# A minibinder against the Lj965 prophage protein

The binder covers a largely hydrophobic surface of the Lj965 prophage protein from Lactobacillus. On one side of this surface, a helix presents mostly small and aliphatic side chains. On the other, strands and their adjoining loops display several aromatic rings. The binder, a 71-residue miniprotein, meets the site with a loop and two helices.

Target sequence: MYSLKISGTVLNPAPQTMQVAIQDIDAKATRDAQGLLHRDRVATKRKINLSFGALTVSECARILASVKAEFFNVEYLDPETGQNKSGTFYVGDRTAPVYSFVDSVPVWKGLSFDLIEQ

Starting binder sequence: NNHFYGKRALFASEKDARDMYAYIKSPKVSAKQLKGLLEALELIQHFFGSDRAVRFFIRLTREEIARKERQ

Predicted structure:
Amino acid sequence: MYSLKISGTVLNPAPQTMQVAIQDIDAKATRDAQGLLHRDRVATKRKINLSFGALTVSECARILASVKAEFFNVEYLDPETGQNKSGTFYVGDRTAPVYSFVDSVPVWKGLSFDLIEQ
Amino acid sequence: NNHFYGKRALFASEKDARDMYAYIKSPKVSAKQLKGLLEALELIQHFFGSDRAVRFFIRLTREEIARKERQ
Repeated sequence: MYSLKISGTVLNPAPQTMQVAIQDIDAKATRDAQGLLHRDRVATKRKINLSFGALTVSECARILASVKAEFFNVEYLDPETGQNKSGTFYVGDRTAPVYSFVDSVPVWKGLSFDLIEQ
Repeated sequence: NNHFYGKRALFASEKDARDMYAYIKSPKVSAKQLKGLLEALELIQHFFGSDRAVRFFIRLTREEIARKERQ
């Protein structure tokens, strides 16, 4: 179980899985005649992949409403440094949840999405 | 299987679609519960697109809310 804050509010329920990826963005990346990589790095950005377990109707709505804005603040524990980090993010790739019944309880299953640093 | 055309973003099976329809029409489900469902469906439409199934169930839910509030 993982925790993060979106716009100052702890995301609830917590995601079932959370992965933080670091992505270098280069203006130019070339290889010379010896195959040696040359990079002109312009930025390093975080991507946070989240997936959720079964969600009630209200839980699914709450999660999606929290990321509806084009951009929003995210506070999260950076697993590489062990320290909290903050940044401006937007929703990238995403997987729609499906409506189902589990033991006569209506649930949404399979919601996942990426948060991509601006 | 024509019943699955508009449901790829919303349902895993035709049974789940029938279950949502029955839920929306149930006399045991309040207008407040239906407003919660409507909010979820509208957010799903926002993030995942407006296919035929999503549009149908949004319209059905809105109509049922209005019907219950007239009583």

All structures and outcomes here come from computational prediction, and none has been measured in an experiment. Substitutions are always in the binder, and each design is built from and compared with the current lead, the best design so far.

At the start, the binder's loop runs alongside target Y99, and helix 1 lies against target Y99, S100, F101 and W108. Helix 2 spans the target helix around A61 and L64 and the target segment from R94 to P97.

## Helix 2 and the contacts around it

The first design combines A to L at position 12 with F to V at position 47. In the loop, A12 only grazes target V98 and Y99. In helix 2, F47 rests against target L64, V67, K68, V91 and R94, and its backbone hydrogen-bonds to R94. The pair is expected to reduce affinity. L12 contacts target V98, and binder H46 gains a hydrogen bond to the K68 backbone. V47 keeps the bond to R94 but packs only against L64. The lost ring contacts are a plausible cause, although L12 may contribute.

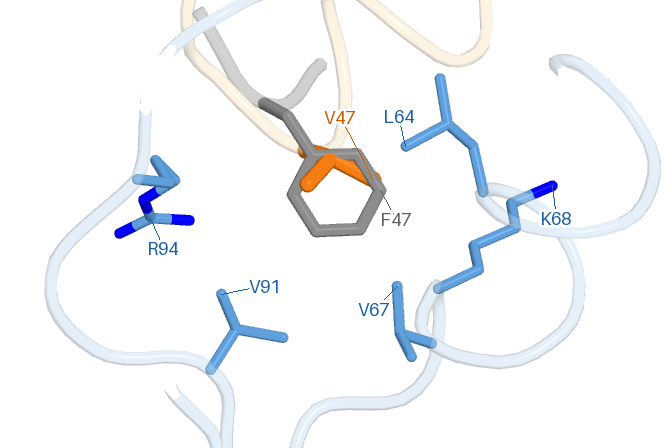
F to V at position 47 near target L64, V67, K68, V91 and R94, with the old side chain gray, the new one orange and target residues blue. The close-ups each come from a single predicted structure, whose polar contacts are dashed; the text goes by what most predictions agree on, which may be fewer bonds.

Next comes F to Y at position 47 alone, adding a hydroxyl to the ring that lies between target L64, V67, K68, V91 and R94. Predicted affinity decreases sharply. The binder cannot be placed reliably, so there are no new contacts to interpret. The site may lack room, or a hydrogen-bond partner, for a hydroxyl at the ring's tip.

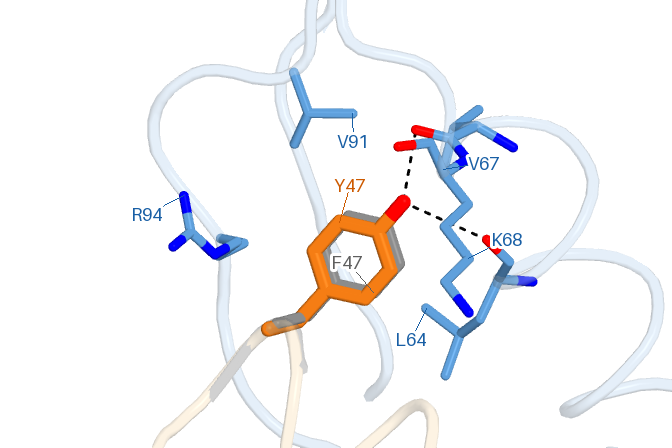
F to Y at position 47, with target L64, V67, K68, V91 and R94.

Another design alters helix 2 with L to R at position 37, A to Y at position 40 and H to E at position 46. L37 brushes target V57 and W108, A40 brushes V57 and A61, and H46 leans on K68. The calculation strongly disfavors this combination and yields no dependable complex. A charge or a bulky ring beside the hydrophobic target helix could be responsible, but the effects cannot be separated.

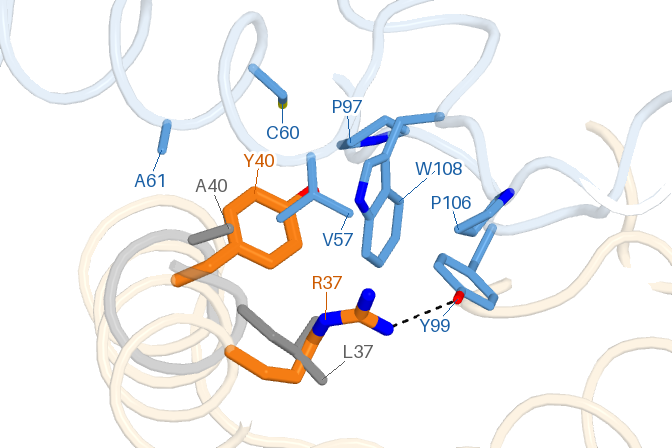
A to Y at position 40 and L to R at position 37, near target V57, C60, A61 and W108.

A to I at position 40 is then paired with F to Y at position 48. A40 scarcely reaches target V57 and A61, whereas F48 is seated against R94, T95, A96, P97 and L111. These substitutions are predicted to diminish binding greatly, and the binder's placement becomes uncertain. Burying a hydroxyl may be costly, as may fitting a β-branched isoleucine into the helix.

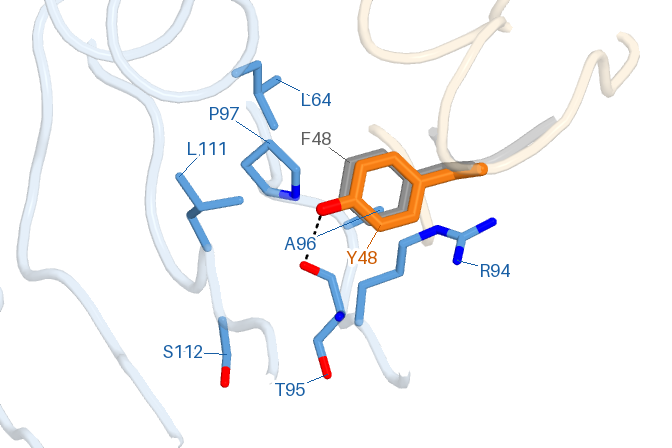
F to Y at position 48, beside target L64, R94 to P97 and L111.

## Both helices and the region around target F101

One design joins D to E at position 16 with H to D at position 46. D16 in helix 1 contacts target S100, and H46 contacts target K68. The result is predicted to be highly deleterious. No trustworthy arrangement emerges to explain it. A conservative substitution and an acid placed near a lysine both look reasonable on paper, but such pairings depend on geometry as well as charge.

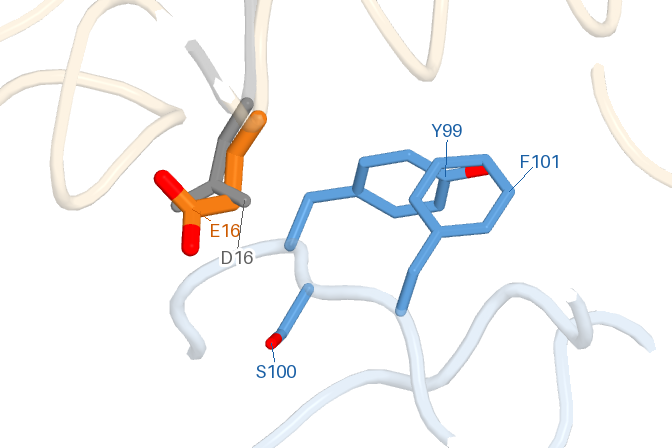
D to E at position 16, with target Y99, S100 and F101.

D to Y at position 16 comes with F to P at position 47, replacing the aspartate beside target S100 and the ring that spans L64, V67, K68, V91 and R94. A large reduction in affinity is expected, and the bound arrangement is unresolved. Proline lacks a backbone amide hydrogen and could distort helix 2, though Y16 may share the blame.

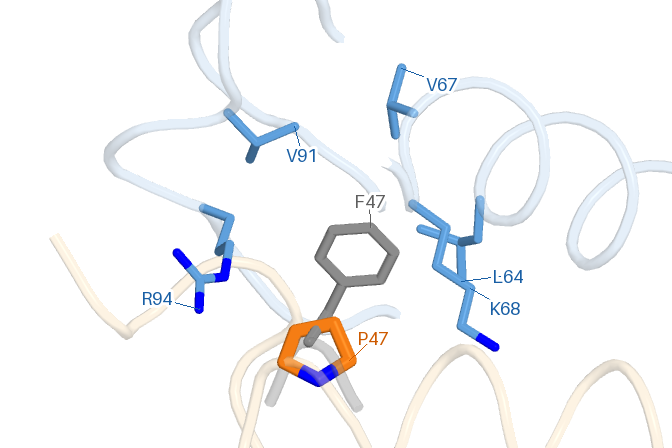
F to P at position 47, overlaid on the earlier design's pose, with target L64, V67, K68, V91 and R94.

Y to D at position 23 replaces a helix 1 tyrosine that makes only glancing contact with target Y99. This substitution is predicted to boost binding, and the design becomes the current lead. D23 lies against target F101, and binder D16 now packs against that ring too. Helix 1 may settle more closely around F101, which need not mean that the site prefers a negative charge.

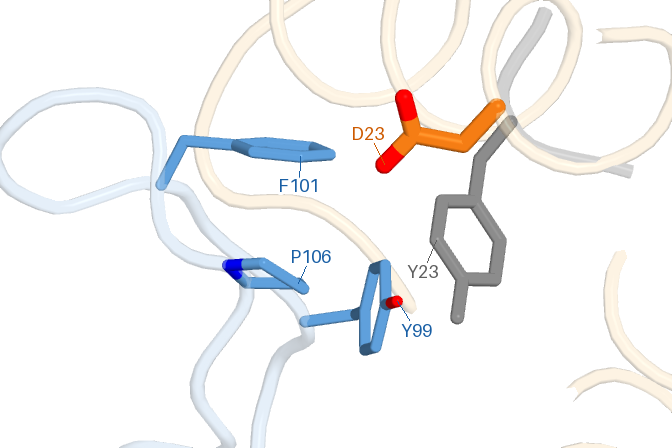
Y to D at position 23, near target Y99, F101 and P106.

## The target's strands and neighboring helix

With D23 carried forward, the next design has F to Y at position 11, L to R at position 37 and A to I at position 40. In the current lead, F11 contacts target Y99, L37 contacts V57, and A40 skims V57, A61 and W108. Predicted affinity falls steeply. I40 reaches target C60, A61 and W108, and D23 hydrogen-bonds to Y99, but Y11 and R37 hardly engage the target. Binder D16, L41 and I44 lose their packing against F101, W108 and L64, respectively. The scattered losses appear to outweigh the local gains.

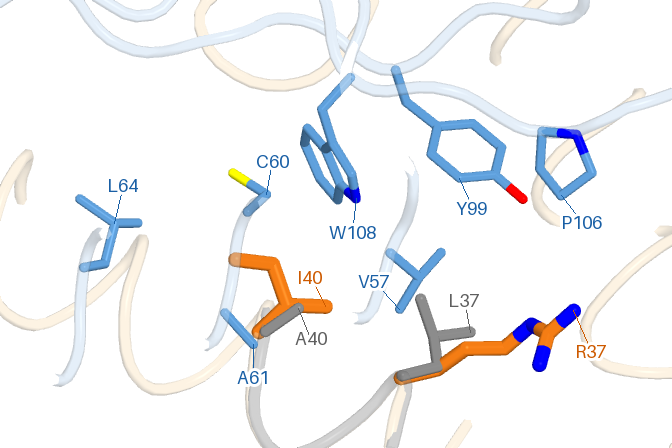
A to I at position 40 and L to R at position 37, with target V57, C60, A61, P106 and W108.

F to N at position 47 puts a small amide in place of the ring contacting target L64, V67, K68, V91 and R94. It is strongly disfavored by the calculation, which gives no reliable binding geometry. Asparagine probably covers this patch poorly, and its low helix propensity may add to the cost.

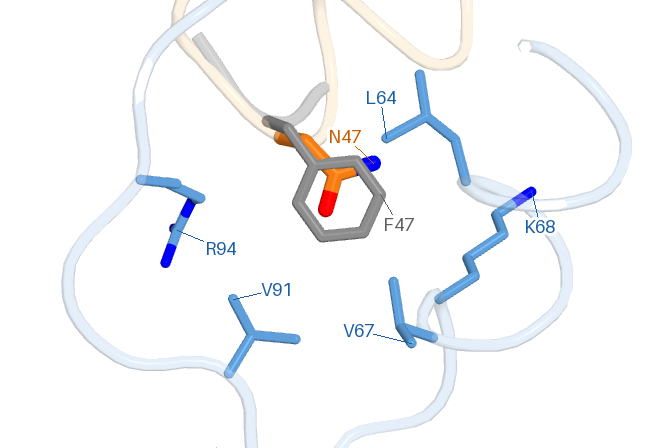
F to N at position 47, among target L64, V67, K68, V91 and R94.

In the loop and helix 1, a design combines L to I at position 10, D to V at position 16 and D to P at position 19. L10 shares a backbone hydrogen bond with target Y99 and touches W108. D16 contacts target S100 and F101 and hydrogen-bonds to the F101 backbone, while D19 rests against F101. Together the substitutions are expected to reduce affinity markedly. I10 now meets target A96, V16 meets V98 and Y99, and P19 stays by F101. Binder F11 and M20 gain contact with W108 and D23 bonds to Y99, but I44 leaves L64. This suggests a shifted interface whose new contacts fail to repay the lost hydrogen bonds.

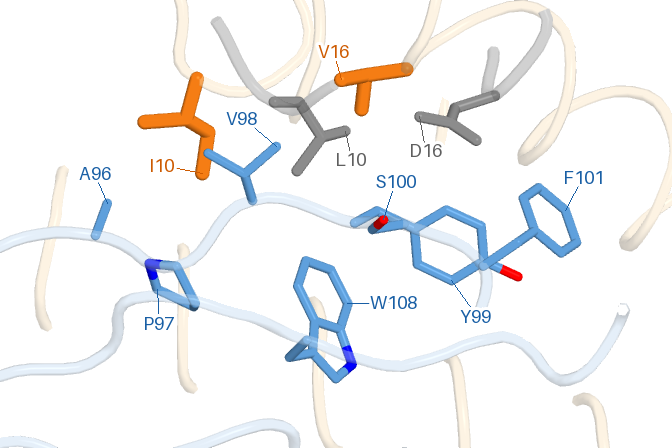
L to I at position 10 and D to V at position 16, alongside target A96 to F101 and W108.

## The patch between target L64 and R94

F to T at position 47 exchanges the ring lying against target L64, V67, K68, V91 and R94 for a short, branched side chain. Predicted affinity decreases. Like the similarly shaped valine, threonine retains only the L64 packing and the backbone hydrogen bond to R94. Because this substitution is made alone, it supports the inference that reaching beyond L64 matters.

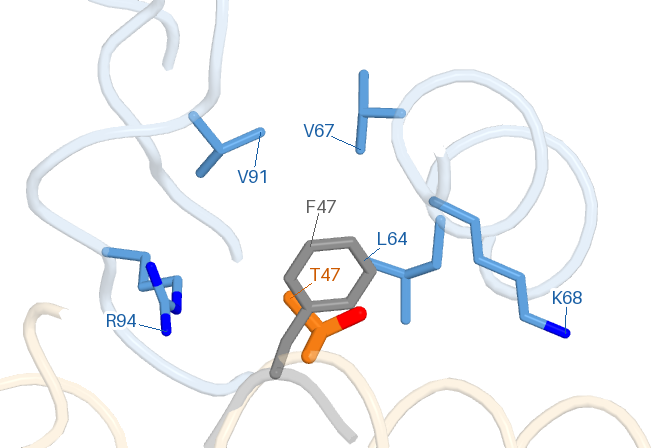
F to T at position 47, facing target L64, V67, K68, V91 and R94.

H to E at position 46 accompanies F to W at position 48. H46 touches target K68, and F48 covers R94 to P97 and L111. The pair is predicted to be strongly deleterious. E46 forms a salt bridge with K68, and W48 keeps the phenylalanine's partners while adding L64. However, binder I44 loses L64 and D16 loses its packing against F101. The larger indole may displace its neighbors, so attractive local contacts can accompany a poorer overall fit.

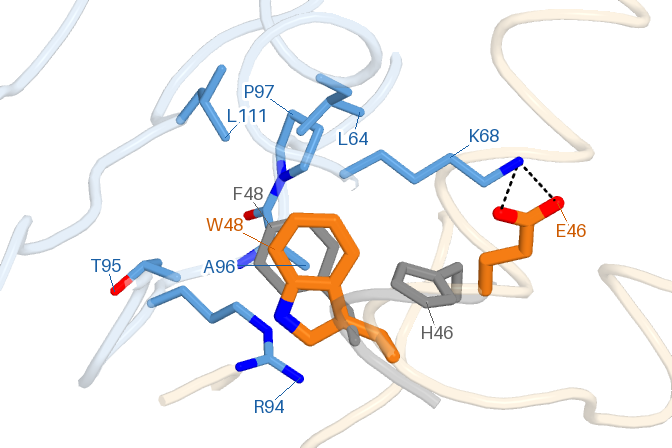
F to W at position 48 and H to E at position 46, with target L64, K68, R94 to P97 and L111.

Both phenylalanines change in the next design, with F to H at position 47 and F to M at position 48. F47 spans target L64, V67, K68, V91 and R94, and F48 spans R94 to P97 and L111. Binding is predicted to diminish substantially. H47 keeps L64 and the backbone bond to R94, M48 touches only T95 and A96, and binder I44 loses L64. Thinning the packing at adjacent positions probably leaves the patch poorly covered.

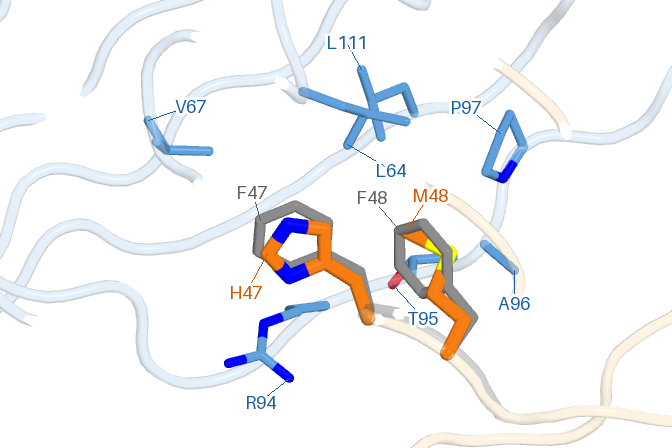
F to H at position 47 and F to M at position 48, near target L64, V67, R94 to P97 and L111.

F to D at position 48, on its own, replaces the ring seated on target R94, T95, A96, P97 and L111. The calculation heavily disfavors it and finds no convincing placement for the binder. Despite the nearby arginine, a short carboxylate is likely to shed water at high cost while supplying little nonpolar surface.

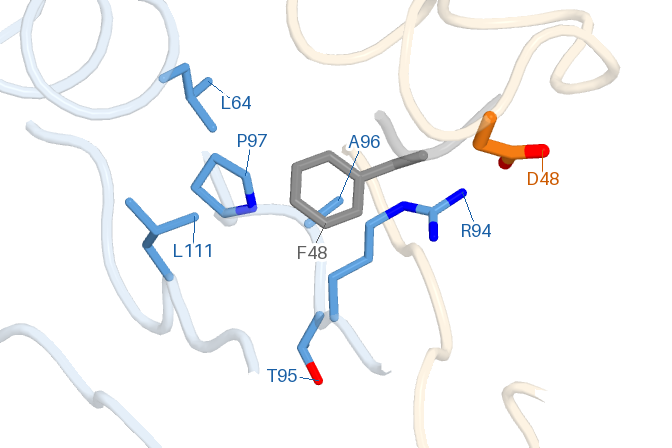
F to D at position 48, with target L64, R94 to P97 and L111.

## Across the loop and both helices

F to K at position 11 is combined with F to H at position 47. F11 lies against target Y99, and F47 against L64, V67, K68, V91 and R94. This design is expected to enhance affinity and becomes the current lead. K11 runs along target A96 and V98, hydrogen-bonds to the A96 backbone, and pairs its own backbone with that of Y99. Binder L10 gives up its bond to Y99, and L41 loses W108. H47 contacts L64 and V67, keeps the backbone bond to R94, and adds a hydrogen bond to the L64 backbone that it lacks when paired with M48. The new bonds to the target's backbone may explain the gain, but neither substitution can be credited alone.

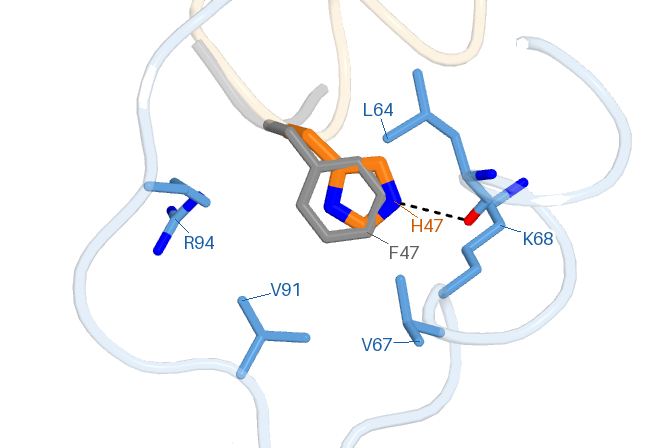
F to H at position 47, beside target L64, V67, K68, V91 and R94.

Keeping K11 and H47, a further design adds D to K at position 19, D to Y at position 23 and A to L at position 40. Both aspartates contact target F101, while A40 lightly touches V57, A61 and W108. Predicted affinity increases, making this the current lead. K19 stays against F101, the restored Y23 contacts F101 and P106, and L40 nestles against V57, C60, A61 and W108. Binder L10, A12 and D16 gain packing against Y99, although L37 loses V57 and I44 loses L64 and P97. Leucine plausibly fills space that alanine leaves empty, but its effect is not isolated. Y23 has different partners than at the start, suggesting that its value depends on its surroundings.

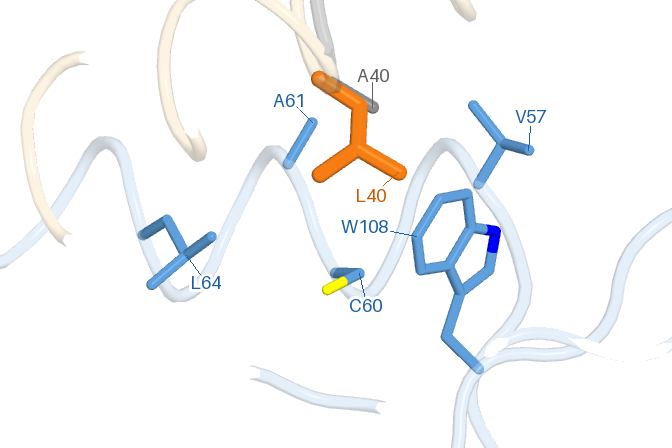
A to L at position 40, among target V57, C60, A61, L64 and W108.

## The interface as a whole

This last design is the best of the series, with predicted affinity far above that of the start. It carries K11, K19, L40 and H47, and position 23 is again tyrosine.

Final binder sequence: NNHFYGKRALKASEKDARKMYAYIKSPKVSAKQLKGLLELLELIQHHFGSDRAVRFFIRLTREEIARKERQ

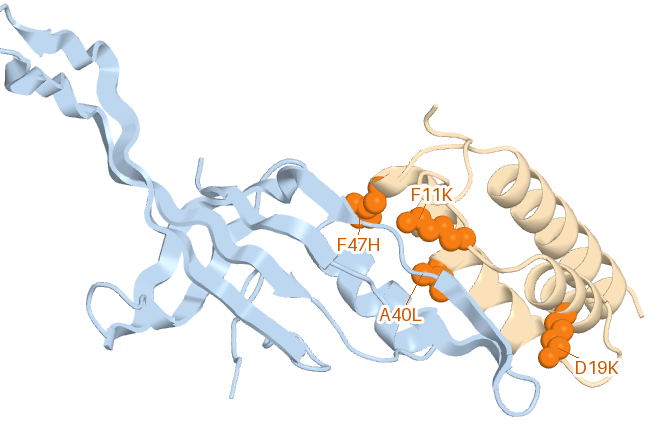
The final complex, with the target pale blue, the binder pale orange and side chains that differ from the start as orange spheres.

The predictions favor a largely hydrophobic face on helix 2, with F48 covering target L64, R94 to P97 and L111. Every design replacing F48 is strongly disfavored, although only aspartate is tested alone. At position 47 they favor a ring that reaches both L64 and V67: phenylalanine, or histidine in the company of K11 and F48. Against the target helix, the best design places leucines at positions 40 and 43, with H46 beside K68.

Along the target's strands, the favored designs keep a backbone hydrogen bond from the loop to Y99, and D16 bonded to the F101 backbone. Lysine fits at position 11, offering both an aliphatic stem and hydrogen bonding. Positions 19 and 23 flank target F101 and accept quite different side chains, depending on context.

The calculations argue against tyrosine, asparagine or threonine at position 47 and aspartate at position 48. Less certainly, because they appear only in combinations, they also disfavor proline in either helix, arginine at 37, isoleucine or tyrosine at 40, acids at 46, valine at 47 and replacement of D16.